The target is the H/ACA RNA-protein complex protein Gar1 from the DPANN group, possibly a single domain of it: MKKLGVVKSINEGKLVLKTEKLVKIGAKIYDEEGAFVGTVIDYFGPTMGPYLLISPKKAPEPFYGKDLYG

The starting binder is a nanobody, numbered sequentially along its chain: QVQLVESGGGLVQPGGSLRLSCAASGFTSNAYIQGWFRQDPGKEREFVAALHVRINLSAYADSVKGRFTISRDNAKNTLYLQMNNPKPEDTAVYYCARRDDRGRGGDPEDYKYWGQGTQVTVSS

The two are predicted to dock like this:
């Protein structure tokens, strides 16, 4: 699994991070320990380094500032 | 008939300010992603800024971050780009755009609706 980036904000229950690598909508996302976090539901922003929006399966707040992997 | 119309372009001195507007009409709903792109002659359109209106999140190209601000007036169905401290390299035609609900992010190909553009020229 490749490091995608750090959760920079939580907006309307979604985890938000910037990454230089696009992943598919629906892709599974994991934490540093390899545990399932949630799925990619959208991305937008710059062509290089867009924001990824991830819908977490658990409460989003503990993920703030954490590295995520895809 | 849907339409996006940019306004507010013109000549501005470096270090000044200019606000672009994009009035939308004829849409039955708002696109979740609305944004600004710019284009020099002979080059591809370049991402400038976008707003995810559902989650209230703004994204900016690194070249404009800290100087430009995207915002929206929902009552007027109008998107804005506040351009502070513009530089000569910000000279371009600026386009507003709305992404299709099924778009995939920052590529111009993901945006279904486009305005006609407004020229911004930054000179000394």
């Amino acid at each position: 699994m490749k490091k995608l980036g750090v959760v920079k904000s939580i907006n309307e229950g979604k985890l938000v991070l910037k990454t230089e690598k696009l992943v598919k909508i629906g892709a599974k996302i994991y934490d540093e320990e390899g545990a399932f976090v949630g799925t990619v539901i959208d991305y937008f922003g710059p062509t290089m380094g867009p924001y990824l929006l991830i819908s977490p399966k658990k409460a989003p707040e503990p993920f703030y500032g954490k590295d995520l992997y895809g | 008939q849907v339409q996006l119309v940019e306004s507010g372009g013109g000549l501005v001195q470096p270090g000044g300010s200019l606000r672009l507007s994009c009035a939308a009409s004829g849409f039955t709903s708002n696109a979740y992603i609305q944004g600004w792109f710019r284009q020099d002659p002979g080059k591809e359109r370049e991402f400038v800024a976008a707003l995810h209106v559902r989650i209230n999140l703004s994204a900016y190209a690194d070249s404009v971050k800290g100087r430009f601000t995207i915002s929206r007036d929902n009552a007027k169905n109008t998107l804005y780009l506040q351009m502070n401290n513009p530089k000569p390299e910000d000279t371009a035609v600026y386009y507003c755009a709305r992404r299709d609900d099924r778009g995939r992010g920052g590529d111009p190909e993901d945006y279904k609706y486009w305005g006609q553009g407004t020229q911004v020229t930054v000179s000394s």

All structures and outcomes here are computed, and none has been checked by experiment.

Is the L57F mutant worth synthesizing for tighter binding?

Result: Likely yes; predicted binding improves. In CDR2, leucine touches target N11, V16 and F44. Phenylalanine keeps these and reaches S9 and Y51, suggesting that a broad ring covers this partly aromatic surface better. Backbone hydrogen bonds also rearrange elsewhere. This becomes the best design so far.

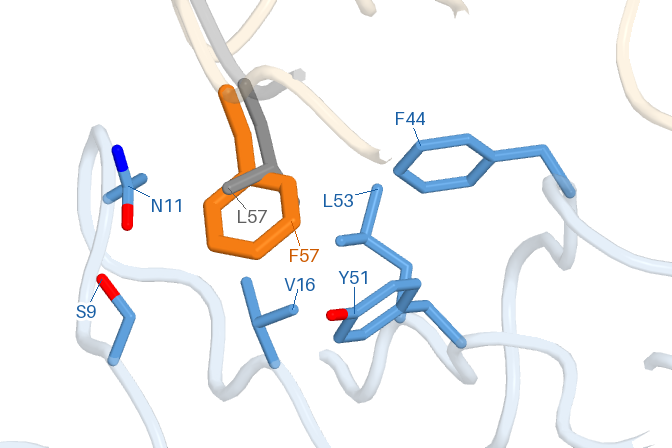
L57F beside target S9, N11, V16, F44, Y51 and L53, with the old side chain gray, the new one orange and target residues blue. Here and below, any dashes link polar atoms that lie close in one sampled model; the text goes by what most predictions agree on, which may be fewer bonds.

Does R54L strengthen binding?

Result: No, predicted binding stays about the same. Arginine and leucine both merely graze target E12, so this CDR2 charge seems to contribute little. R54 stays.

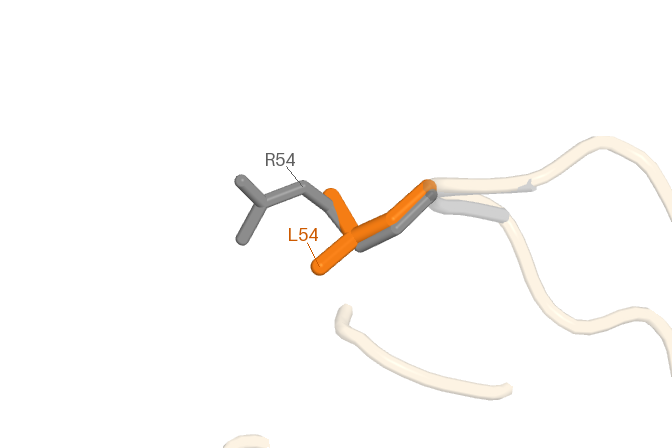
R54L, with no target residue near enough to draw.

Is I55L+D107W favourable or unfavourable?

Result: Neither; it is predicted to be neutral and is not kept. Leucine reproduces isoleucine's contacts with target N11, E12 and L53. In CDR3, tryptophan trades a hydrogen bond to the target's G45 backbone for contact with L22, Y43, P46, T47 and P50. Binder H52 and N56 lose hydrogen bonds, perhaps offsetting the added packing.

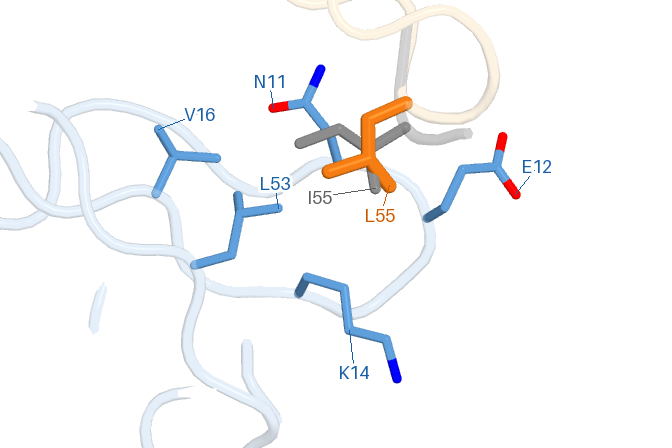
I55L near target N11, E12, K14, V16 and L53.

Does Y32H+I55L+D107H make a weaker binder?

Result: Not weaker, just equivalent in the prediction, and it is set aside. CDR1 position 32 has no steady contact either way. L55 again stands in for isoleucine, also reaching target K14, while H107 rests against target T47 instead of bonding to G45.

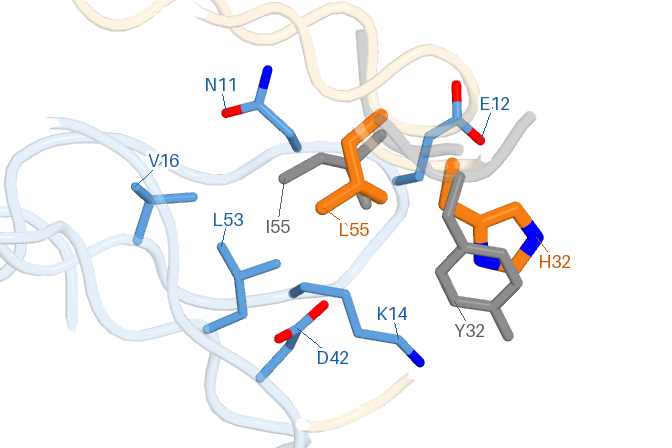
I55L and Y32H with target N11, E12, K14, V16, D42 and L53.

Would H52K+R54G+D107S strengthen the binder's grip?

Result: No, the modelled grip is far weaker. In CDR2, lysine keeps histidine's contact with target F44 and L53 but loses its hydrogen bond to D42, despite the complementary charge. G54 leaves the target, and S107 only brushes target T47. The loss cannot be assigned to one substitution.

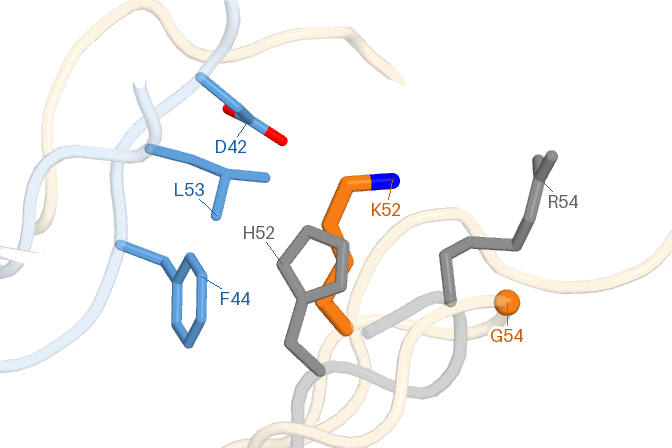
H52K and R54G with target D42, F44 and L53.

Does R54Y+F57N leave affinity intact?

Result: No, predicted affinity drops sharply. The mutant cannot be placed reliably on the target, so its contacts are unknown. Replacing the ring that covers target V16, F44 and Y51 with a small polar amide is a plausible cause, though R54Y may contribute.

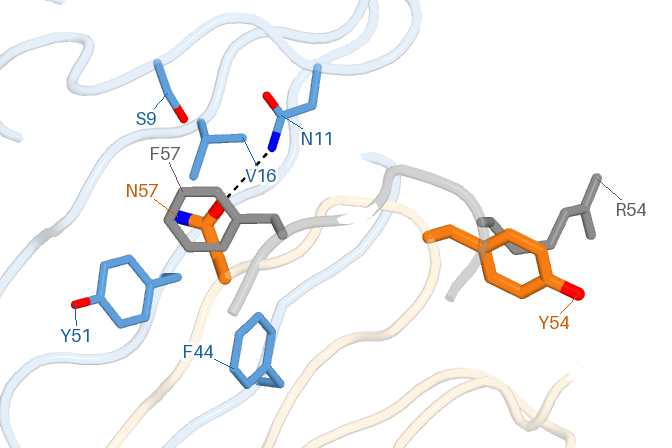
F57N and R54Y with target S9, N11, V16, F44 and Y51.

Is Q34F+F57I+D107G worth making?

Result: No, it is predicted to bind worse. I57 retains only target V16 and F44, giving up S9, N11 and Y51. G107 loses the bond to target G45, and CDR1 position 34 stays off the interface. Reduced coverage at 57 may be part of the cost.

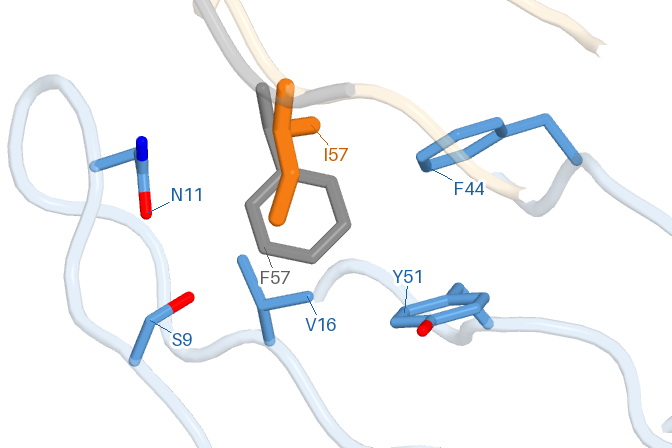
F57I beside target S9, N11, V16, F44 and Y51.

Does N56S+F57V strengthen binding?

Result: No, predicted binding weakens. S56 loses the backbone hydrogen bond to target N11, and valine falls short of target S9 and Y51. Neither substitution is isolated, but hydrophobicity without reach again seems insufficient at 57.

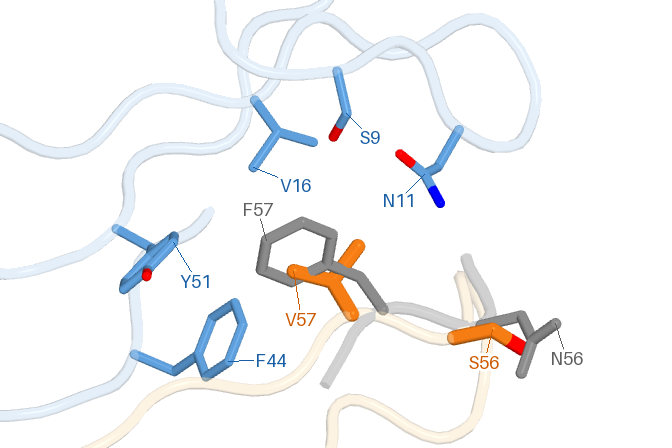
F57V and N56S with target S9, N11, V16, F44 and Y51.

Is I55T favourable or unfavourable?

Result: Strongly unfavourable in the prediction. Threonine keeps only target L53, losing contact with N11 and E12, and the backbone bonds from binder 55 and 56 to target N11 disappear. Since leucine is tolerated, a larger nonpolar side chain probably holds this part of CDR2 in place.

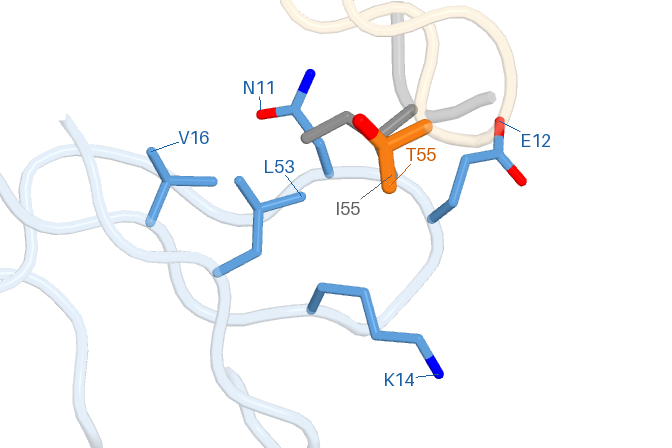
I55T near target N11, E12, K14, V16 and L53.

Does I33F+D107Q make a weaker binder?

Result: Yes, it is predicted to be weaker. In CDR1, F33 still touches target F44, while Q107 bonds to target T47 instead of G45. Binder R99 and G105 lose their hydrogen bonds to target Y43, so either larger side chain may be displacing CDR3.

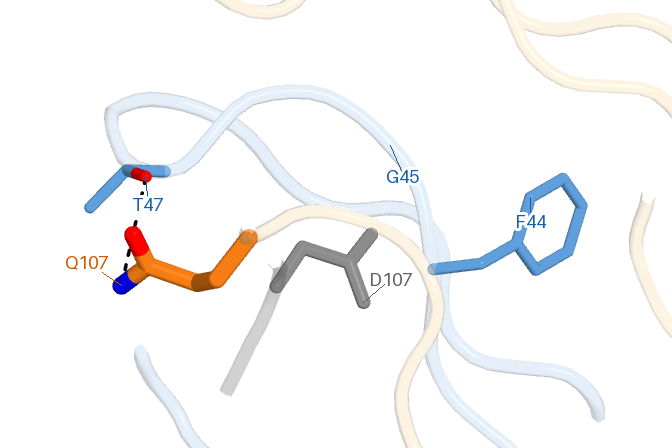
D107Q with target F44, G45 and T47.

Would G103Y+G106D tighten the grip?

Result: Yes, the modelled grip strengthens. In CDR3, Y103 keeps the backbone bond to target D42 and adds contact with Y43, which position 106 still only skims. Binder P108 gains target Y43 and F44, and D107 switches its bond from target G45 to T47. Replacing flexible glycines may settle the loop, though the credit cannot be divided. This is now the best design so far.

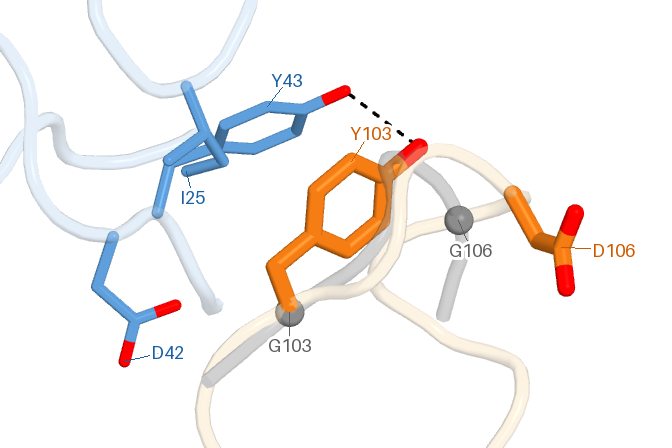
G103Y and G106D with target I25, D42 and Y43.

Does R54L+R102S+Y103A leave affinity intact?

Result: Predicted affinity actually increases. L54 grazes target E12 as arginine did, while S102 and A103 give up their predecessors' contacts with target D42 and Y43. Binder A59 regains target F44, but the contacts do not really explain the improvement. The tyrosine appears dispensable here. All three substitutions enter the best design so far.

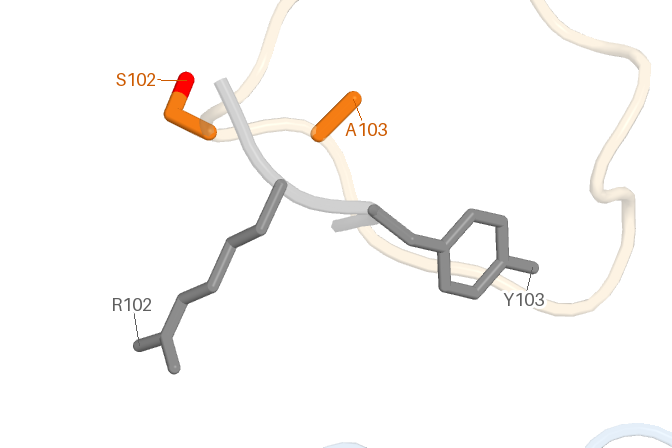
Y103A and R102S, with the old binder laid onto the new pose and no target residue near enough to draw.

Is A31D+I33N+Q34M worth synthesizing?

Result: No, it is expected to bind far worse. Positions 31 and 34 have no steady contact before or after, but N33 leaves target F44 and just grazes D42. The binder shifts, and CDR3 loses contacts with target L22 and Y43. The missing nonpolar contact at 33 is a likely contributor.

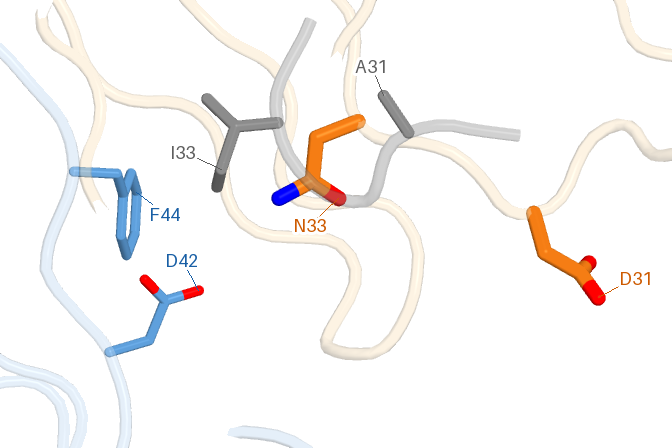
I33N and A31D with target D42 and F44.

Does E109H strengthen binding?

Result: No, predicted binding weakens. This CDR3 glutamate lies against target P46 and T47 and hydrogen-bonds to T47, including its backbone. Histidine instead touches target Y43, F44 and P50, and binder G105 and D107 lose hydrogen bonds too. The new packing apparently cannot replace that polar anchoring.

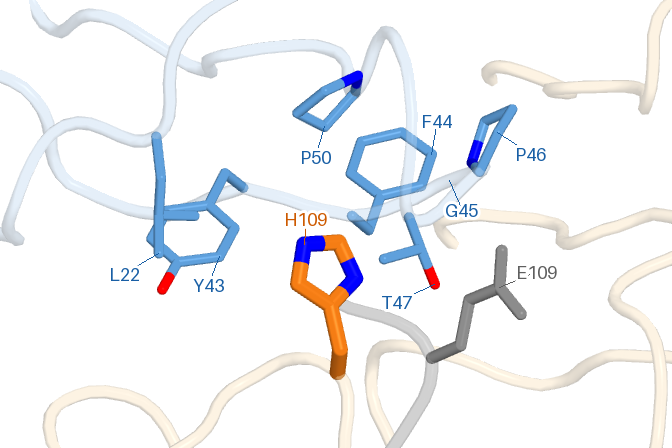
E109H among target L22, Y43, F44, G45, P46, T47 and P50.

Is D101P+D110S favourable or unfavourable?

Result: Very unfavourable, as computed. Neither CDR3 position has steady target contact before or after, yet binder G105, D107 and P108 lose interactions with target Y43, T47 and L22, respectively. An altered loop shape is plausible, since proline restricts the backbone, but either substitution could be responsible.

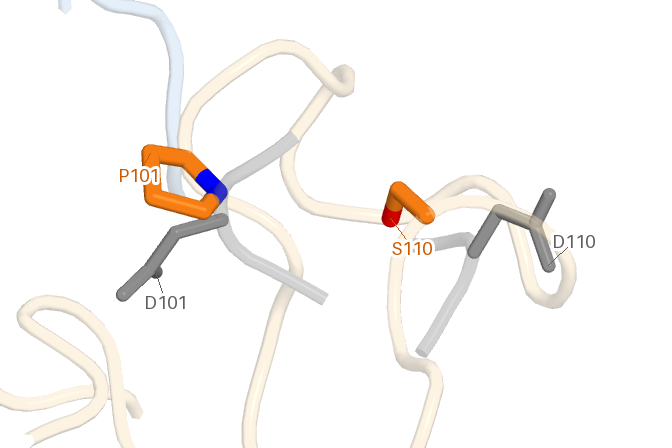
D101P and D110S, with no target residue near enough to draw.

Does S58A make a weaker binder?

Result: No, predicted binding is equivalent. Neither side chain at this CDR2 position engages the target, so the hydroxyl seems unimportant. S58 stays.

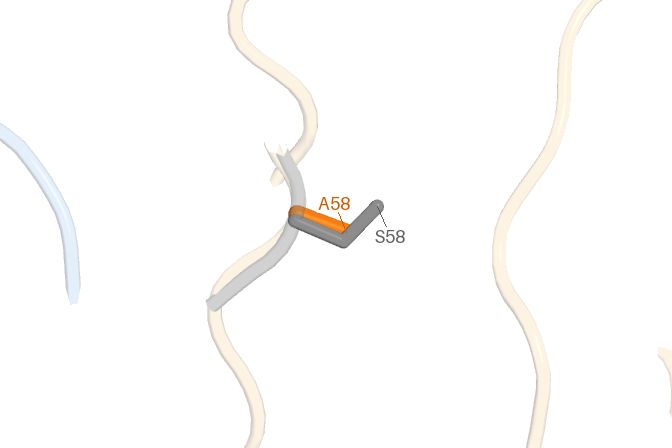
S58A, with no target residue near enough to draw.

Would I33N alone strengthen the grip?

Result: No, the modelled grip weakens greatly. Asparagine gains a hydrogen bond to the target's Y43 backbone but abandons F44. This substitution suffices for a large loss, suggesting that nonpolar contact with that ring matters more than the new bond.

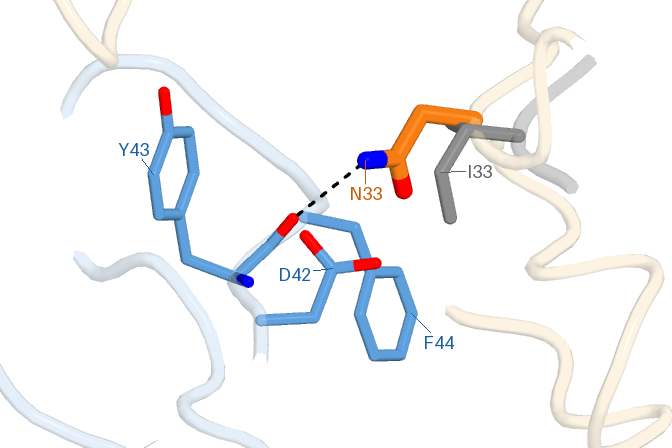
I33N with target D42, Y43 and F44.

The best design overall carries R54L+L57F+R102S+G103A+G106D and is predicted to bind far better than the start, with moderate confidence in its interface. Its sequence is: QVQLVESGGGLVQPGGSLRLSCAASGFTSNAYIQGWFRQDPGKEREFVAALHVLINFSAYADSVKGRFTISRDNAKNTLYLQMNNPKPEDTAVYYCARRDDSARGDDPEDYKYWGQGTQVTVSS

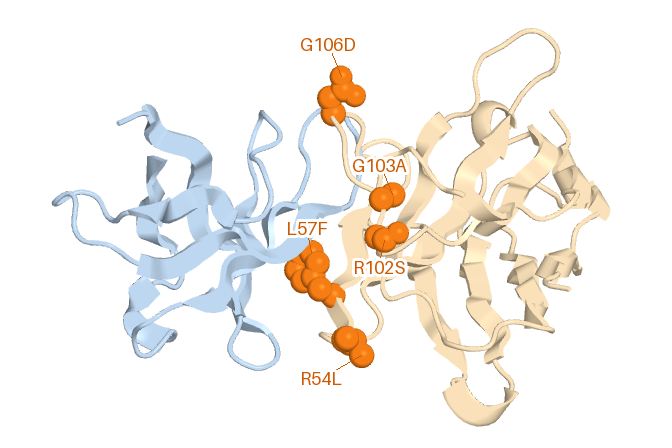
The final complex, with the target pale blue, the binder pale orange and side chains that differ from the start as orange spheres.

The predictions favor a largely nonpolar cover over target F44, supplied by binder I33, H52, F57 and A59. Position 33 does best with isoleucine, and 57 with an aromatic ring spanning target S9 to Y51. Isoleucine or leucine suits 55, beside target L53, where the backbone at 55 and 56 bonds to target N11. Framework F47 covers target G45 and P46.

In CDR3, the favored design pairs R99 with target D42 in a salt bridge, bonds G105 to target Y43, and seats P108 among target L22, Y43, F44, T47 and P50. Acidic D107 and E109 bond to target T47, with 107 appearing the more tolerant. Binder positions 54 and 58 allow some change. The predictions discourage small polar residues at 33 and 55, smaller side chains at 57, histidine at 109, and D101P+D110S, which shows that residues away from the target can still matter.